How can a binder cover exposed aromatic rings while also satisfying the charged and polar groups around them? This site on the S4 domain-containing protein YaaA sets a helix bearing tryptophan, tyrosine and glutamate beside a patch of lysines and arginines. The binder is an antibody Fv.

Target sequence: MTIQDLTIKEAYITLNQALKELGYISTGGQAKWYLQEFPVKLNDELENRRGKKLYPGDIVNINGDLIQIKD

Starting design: VH: QVQLVQSGAEVKKPGASVKVSCKGSGYKDTLRYMHWVRQAPGQRLEWIGEIYPDDGETKYNQKFKGRVTLTVDISASTAYMELSSLRSEDTAVYYCARPDYESHQMIWGQGTLVTVSS VL: DVVMTQSPLSLPVTPGEPASISCRSSQSLLDDDGEDDLNWYLQKPGQSPQLLIYGDDDQASGVPDRFSGSGSGTDFTLKISRVEAEDVGVYYCMQDDDDYYTFGQGTKVEIK

This is the structural model for those sequences.
Amino acid sequence: MTIQDLTIKEAYITLNQALKELGYISTGGQAKWYLQEFPVKLNDELENRRGKKLYPGDIVNINGDLIQIKD
Amino acid sequence: QVQLVQSGAEVKKPGASVKVSCKGSGYKDTLRYMHWVRQAPGQRLEWIGEIYPDDGETKYNQKFKGRVTLTVDISASTAYMELSSLRSEDTAVYYCARPDYESHQMIWGQGTLVTVSS
Amino acid sequence: DVVMTQSPLSLPVTPGEPASISCRSSQSLLDDDGEDDLNWYLQKPGQSPQLLIYGDDDQASGVPDRFSGSGSGTDFTLKISRVEAEDVGVYYCMQDDDDYYTFGQGTKVEIK
């Protein structure tokens, strides 16, 4: 189990932006496709909305990869 | 190859229920999201709802809420759409469809004609 | 509810010429990331729908380059740079911005 940090400059990052920045998708248009096929959880709850805002302190589990949002 | 095969055509009387099945198959076919869409003769496509089988989360078009139930049997790789209290206006071809991330395409079932006539 | 309005509803075309279909949404489909939740489908006679364009301007797999999407917010366009006989059918725009999906009325494209 590997925990990665994603440091953001803004108040939040959307799940779409996080998926793209971390390399899980190539374009923003691919986010809905990814989320409908691969499980993503925000703080242990299933999250399938690409526009979901992620704030510092959030833990995102992207298909088994743990990501912590940091400022 | 991922494929969706739907159950055969149905003829129903008003007031009855219908349950359409949609079976997935293929190397990588694990049912995740399944959408249901219908098309009445000469009409536009109409989204019915979606189901995510991992937690049973469903979303329904308000038009059908209370009359439609979406379920999945994960062990059988089969999704189901049940529509109750049928009316003649429910006569349509019913499709299941799921996104496929790898191909960036939608995989559609062949459609199931449901005819409601008295 | 989001209403999707297409024009024209019928589009006779000549092979080799360009074609254009408009889609207007009653609400903006632009999300906070600058992505538009607008898709284009083609339903050829006797077939299931097939996805052409997703996310406003991204081509689905296997879709010829002559199909392109553009627009933003509430106004979107599907263009076919050179129509071929195999392009006949009904074209639908579809929004998937919220908790439910809505299709336009459809534009029937046929060879004149």

Every structure here is computed, and every outcome reflects a prediction about the interface, not a measured affinity. Numbering is sequential along each chain. Binder residues are marked heavy or light, and all others belong to the target.

In the starting model, heavy CDR3 lies against W33 and its neighbors, while acidic light-chain loops face K32 and R50. Each variant is compared with the working design, the best one so far.

## Four swaps across both chains

Heavy Y33 touches Q36 and hydrogen-bonds to N48, heavy K59 grazes N48, heavy M106 rests on W33, and light D37 forms salt bridges with K32 and R50. What follows from heavy Y33N, heavy K59N, heavy M106I and light D37S?

Predicted affinity decreases, and the starting design stays. The model cannot place the variant reliably. Shorter side chains may cover the site less well, but no single swap can be blamed.

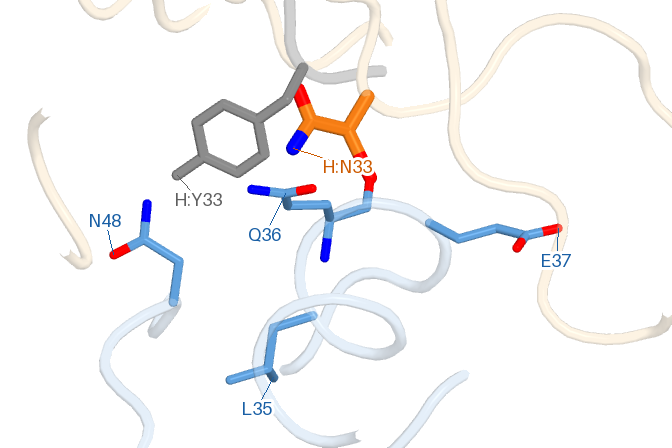
Heavy Y33N is shown with the old side chain in gray, the new one in orange, and target L35, Q36, E37 and N48 in blue. These views use one predicted model apiece and draw its polar contacts as dashes; the discussion ignores those that don't recur across predictions.

## A longer acid in light CDR1

Light D32 only brushes K53. What does one more methylene, in light D32E, do?

The variant comes out ahead in the prediction and becomes the working design. Light E32 hydrogen-bonds to Y12 and lies against Y12 and T14. Its extra reach probably explains the gain, despite the loss of heavy R32's hydrogen bond to the E37 backbone and heavy Y33's contact with N48.

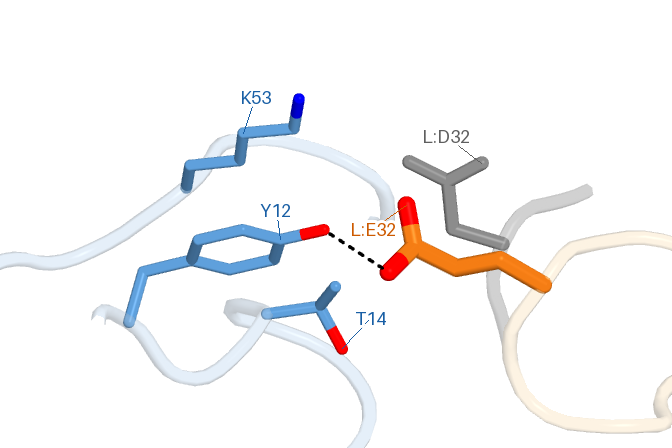
Light D32E is shown with target Y12, T14 and K53.

## One tyrosine out, another in

Heavy Y101 nestles among I25, Q30, W33, Y34, E37 and F38, hydrogen-bonding to the Y24 backbone and, through its own backbone, to E37. Light E35 touches G28 and R50. How does heavy Y101R with light E35Y fare?

By the model, this variant is far less likely to bind, and it is dropped. No dependable structure emerges. Putting a flexible cation into a largely aromatic pocket is a plausible cause, though the light-chain swap may contribute.

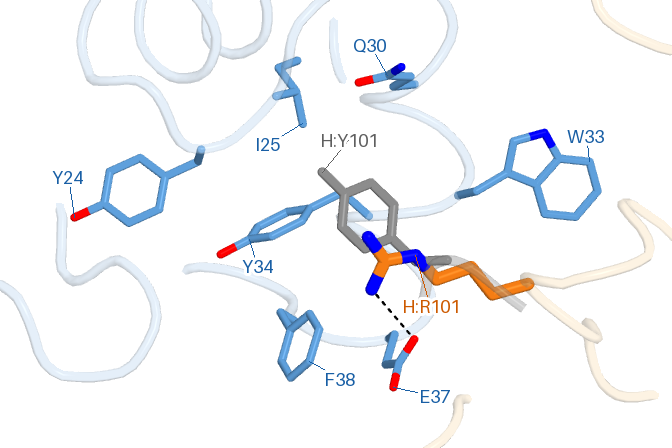
Heavy Y101R is shown among target Y24, I25, W33, Y34, E37 and F38.

## Heavy CDR1 and the light framework

Heavy R32 leans on E37, and light Y54, a framework residue, covers G29 and W33. What happens with heavy R32K and light Y54E?

The pair is computed to be unfavorable and is not kept. With the pose uncertain, any reason is tentative: glutamate offers W33 a charge in place of a flat ring, a more drastic change than trading arginine for lysine.

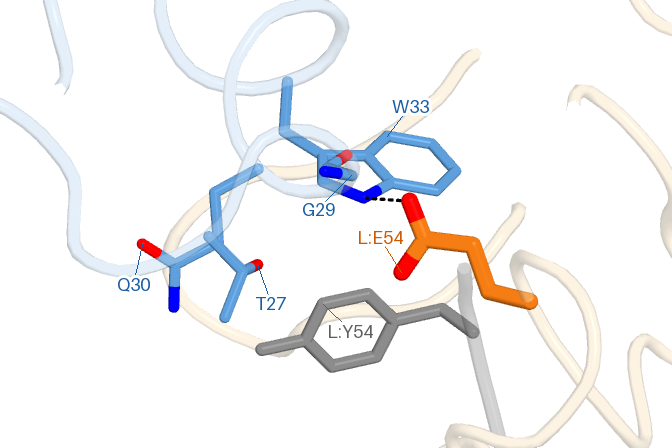
Light Y54E is shown beside target T27, G29, Q30 and W33.

## A side chain in place of glycine

Light G55 has no steady contact with the target. What does light G55I bring?

It comes out behind in the prediction, so glycine stays. The isoleucine reaches G29 and K32, but light D37 loses its salt bridge to K32, and light D96 its backbone hydrogen bond to that lysine. The heavy chain gains contacts with N48 and P39, and heavy R32 replaces heavy R98 as the ionic partner of E37. The added bulk seems to disturb the polar network around K32.

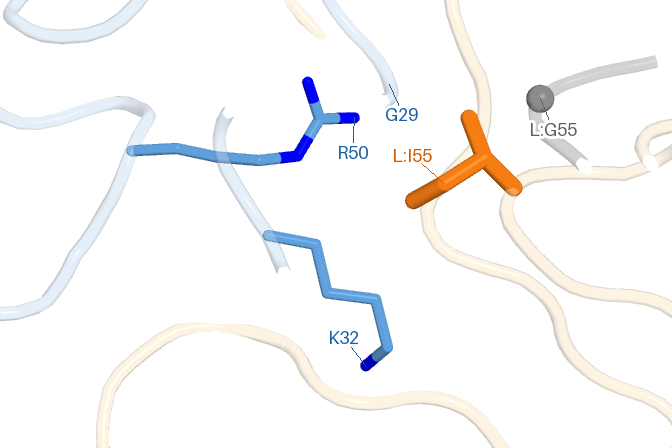
Light G55I is shown with target G29, K32 and R50.

## From glutamate to asparagine

Light E35 sits against G28 and R50. Does light E35N, shorter and neutral, make a difference?

Predicted affinity is about the same, and the working design keeps its glutamate. Asparagine still touches G28 but no longer R50, suggesting that neither that contact nor the charge matters much here.

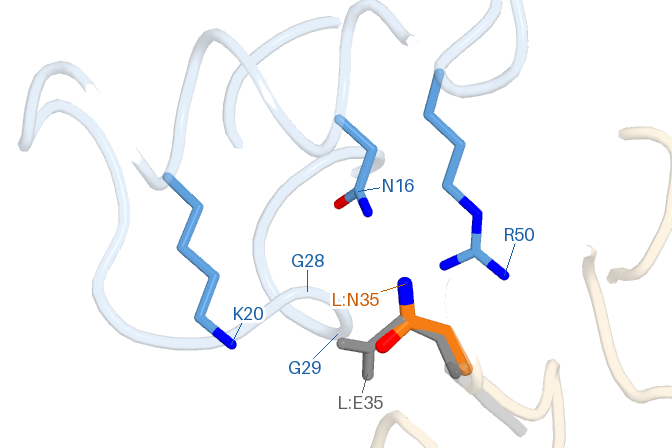
Light E35N is shown near target N16, K20, G28, G29 and R50.

## Two rings and two acids

Heavy Y33 now hydrogen-bonds to Q36, light E35 touches G28 and R50, light Y54 covers G29 and W33, and light D98 skims K32. What is the effect of heavy Y33L, light E35D, light Y54D and light D98T?

Together they are expected to reduce affinity, and none is carried forward. The model settles on no clear pose. Light Y54 has again become an acid in a losing variant, which hints that W33 favors a ring there, although the swap is not isolated.

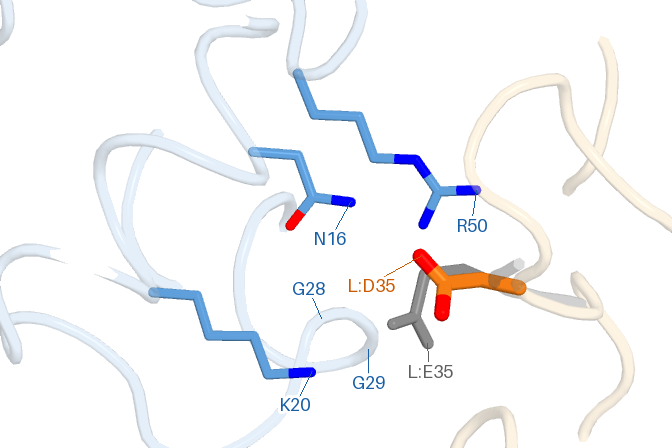
Light E35D is shown near target N16, K20, G28, G29 and R50, with the variant laid onto the earlier design's pose.

## Arginines and methionines

Heavy Y33 bonds to Q36, heavy D100 sits near the like-charged E37, and light D58 and light D97 make glancing contact with T27 and K32, respectively. How do heavy Y33R, heavy D100R, light D58M and light D97M play out?

Predicted affinity decreases sharply, leaving the working design unchanged. An arginine might have paired with E37, but there is no reliable structure to show it. Removing three acids and adding two bases may suit the target's basic patch poorly, and a ring is lost as well.

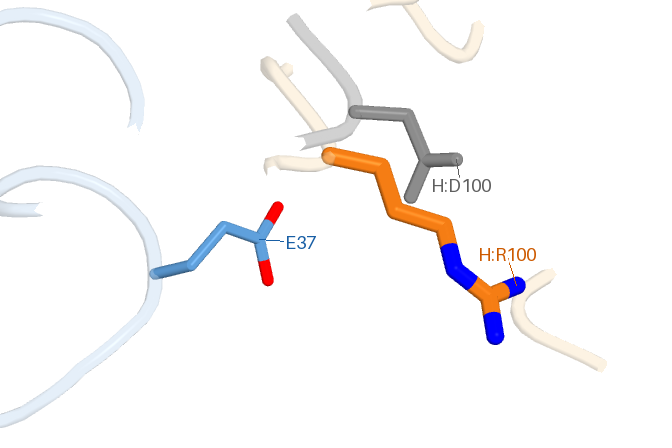
Heavy D100R is shown with target E37.

## A longer acid in heavy CDR2

Heavy D55 makes no consistent contact with the target. Does heavy D55E matter?

This swap is expected to enhance affinity and joins the working design. Heavy E55 reaches L46, and heavy R32 gains a contact with P39. Since leucine's side chain cannot pair with a charge, the benefit likely comes from the longer carbon chain.

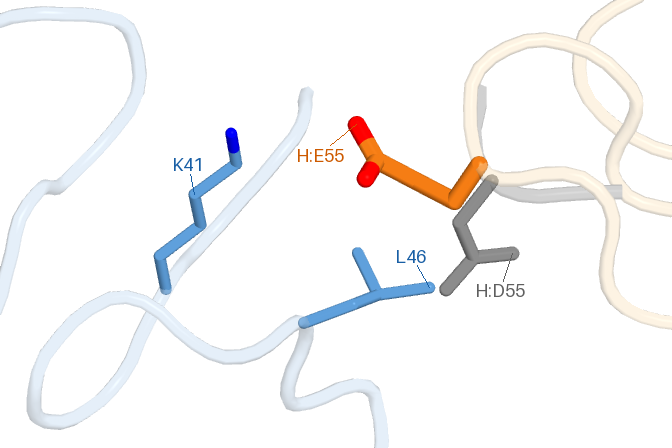
Heavy D55E is shown with target K41 and L46, with the earlier binder laid onto the variant's pose.

## Proline in light CDR1

Light D31 forms a salt bridge with R50. Where does light D31P leave the design?

The variant falls behind in the prediction and is set aside. Proline makes no steady contact, and neighboring light E32 loses its hydrogen bond to Y12 and its contact with T14. Light D96 picks up R50, and light D98 bonds to the R50 and G51 backbones, apparently without making up the loss. Both the missing charge and proline's constraint on the loop could be responsible.

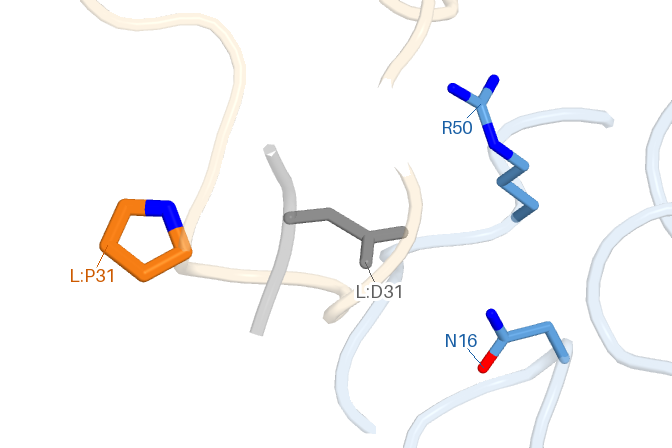
Light D31P is shown beside target N16 and R50.

## A hydroxyl in heavy CDR3

Heavy Y101 lies among W33, Y34, E37 and F38, with its hydroxyl bonded to the Y24 backbone. What happens when heavy Y101F removes that hydroxyl?

The two designs come out about level in the prediction, and tyrosine stays. Phenylalanine gives up the Y24 bond, keeps the ring contacts and the backbone hydrogen bond to E37, and also touches I25. The ring appears to matter more than its hydroxyl.

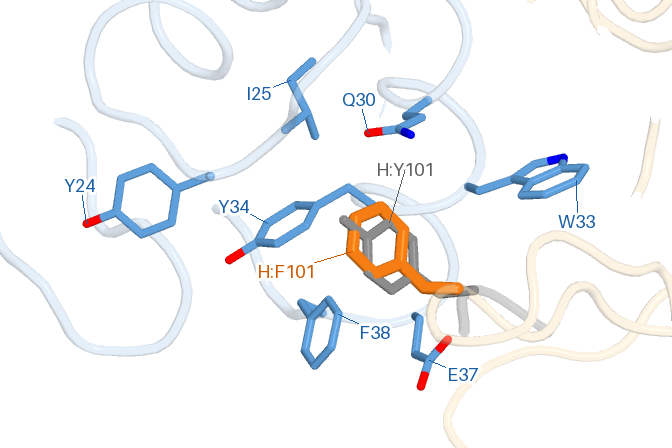
Heavy Y101F is shown among target Y24, I25, W33, Y34, E37 and F38.

## Two heavy-chain tyrosines

Heavy Y33 rests on Q36, and heavy Y101 fills the pocket beside W33, Y34 and F38. What comes of heavy Y33W with heavy Y101R?

The combination is computed to be unfavorable and is discarded. The tryptophan touches Q36 and N48, which gain hydrogen bonds from heavy H35 and heavy E50, respectively. The arginine stays in the pocket but lacks the bonds to Y24 and E37, and heavy R98 loses its salt bridge to E37. Both variants carrying heavy Y101R lose, suggesting that arginine is a poor substitute for the ring, though neither tests it alone.

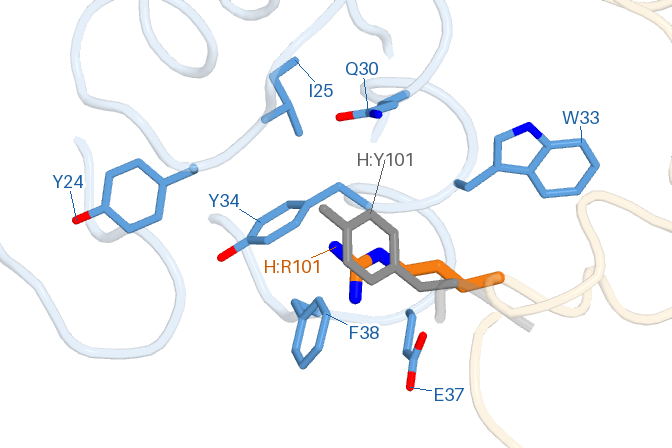
Heavy Y101R is shown with target Y24, W33, Y34, E37 and F38.

## From aspartate to asparagine

Light D33 hydrogen-bonds to T14 and Q17. How does light D33N, nearly identical in shape, compare?

It is less likely to bind, by the model, so aspartate remains. Asparagine keeps both hydrogen bonds and also touches N16, so the contacts do not explain the result. The negative charge may be useful at a distance, with R50 nearby.

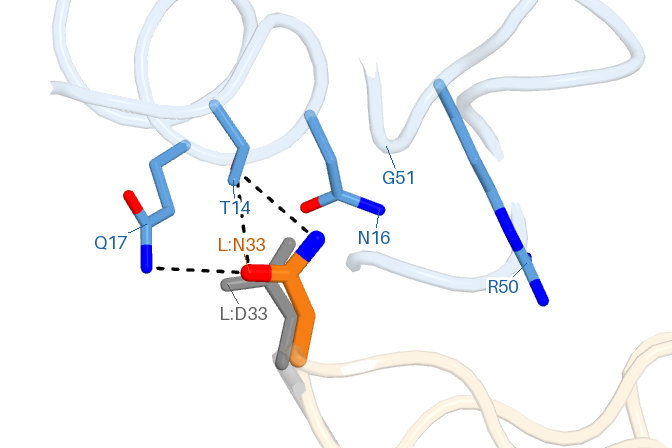
Light D33N is shown with target T14, N16, Q17, R50 and G51.

## Three tyrosines and a histidine

Heavy Y33 touches Q36, heavy Y101 occupies the aromatic pocket, heavy H104 meets Q30 and W33, and light Y101 just reaches Q36. What results from heavy Y33F, heavy Y101F, heavy H104M and light Y101E?

Predicted affinity increases, and all four swaps enter the working design. The new heavy-chain residues cover much the same surface as the old ones, while light E101 has no steady contact. Elsewhere, heavy E57 leaves L46 for a hydrogen bond to N48 and a salt bridge with R49. A less polar surface against the W33 helix may help, but the credit cannot be divided, and heavy Y101F alone makes little difference.

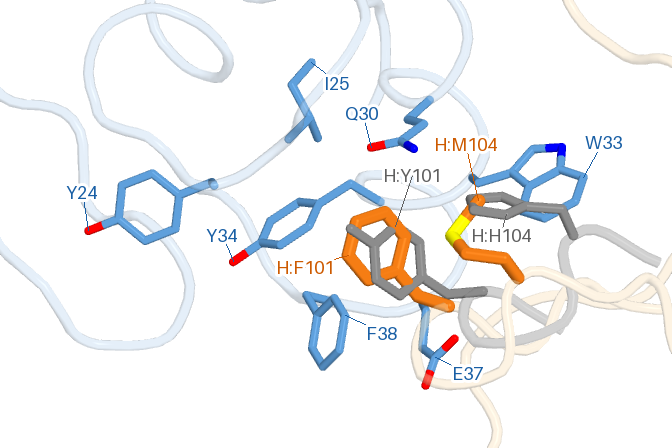
Heavy Y101F and heavy H104M are shown with target I25, Q30, W33, Y34, E37 and F38.

## Two aspartates

Heavy D100 lies close to the negative charge of E37, while light D37 forms salt bridges with K32 and R50. What is the net effect of heavy D100Q and light D37L?

The variant comes out ahead in the prediction, and both swaps are kept. Heavy Q100 lightly touches W33 and E37, light L37 lies against R50, and heavy CDR2 regains contacts with L46. Relief of charge repulsion may outweigh the lost salt bridges, or leucine may suit the carbon stem of R50. The paired swaps leave both explanations open.

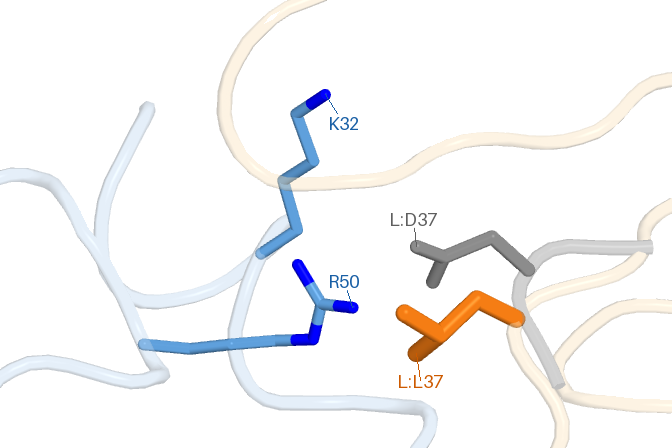
Light D37L is shown with target K32 and R50.

## What the predictions favor

The best design overall is: VH: QVQLVQSGAEVKKPGASVKVSCKGSGYKDTLRFMHWVRQAPGQRLEWIGEIYPDEGETKYNQKFKGRVTLTVDISASTAYMELSSLRSEDTAVYYCARPQFESMQMIWGQGTLVTVSS VL: DVVMTQSPLSLPVTPGEPASISCRSSQSLLDEDGEDLLNWYLQKPGQSPQLLIYGDDDQASGVPDRFSGSGSGTDFTLKISRVEAEDVGVYYCMQDDDDYETFGQGTKVEIK

It carries heavy Y33F, D55E, D100Q, Y101F and H104M, with light D32E, D37L and Y101E. It comes out far ahead of the start in the prediction, and its interface is modelled with moderate confidence.

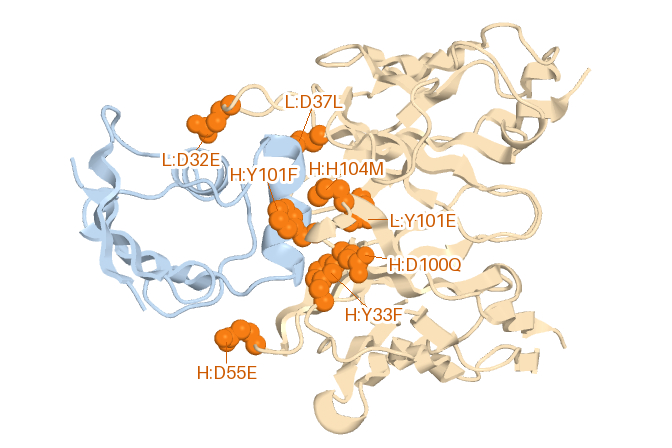
The final complex is shown with the target in pale blue, the binder in pale orange, and side chains that differ from the start as orange spheres.

Around W33, the predictions favor aromatic and nonpolar cover. Heavy position 101 suits a ring, either tyrosine or phenylalanine, supported by heavy P99, M104 and M106 and by light L51 and Y54. Heavy F33 and heavy H35 meet Q36, and a neutral residue at heavy position 100 appears to suit the neighboring E37.

Toward the basic patch, the predictions favor acids, though light position 37 can take leucine. In the final model, light D96 and light E101 pair with K32, and light D99 with R49. Aspartate is preferred to proline at light position 31 and to asparagine at light position 33. At the edges, glutamate has the reach that aspartate lacks, taking light position 32 to Y12 and T14, and heavy position 55 to L46.

The predictions argue against adding bulk at light G55, beside K32. Less certainly, because these swaps come only in combinations, they also disfavor arginine at heavy position 101, an acid in place of light Y54, and a broad shift toward positive charge.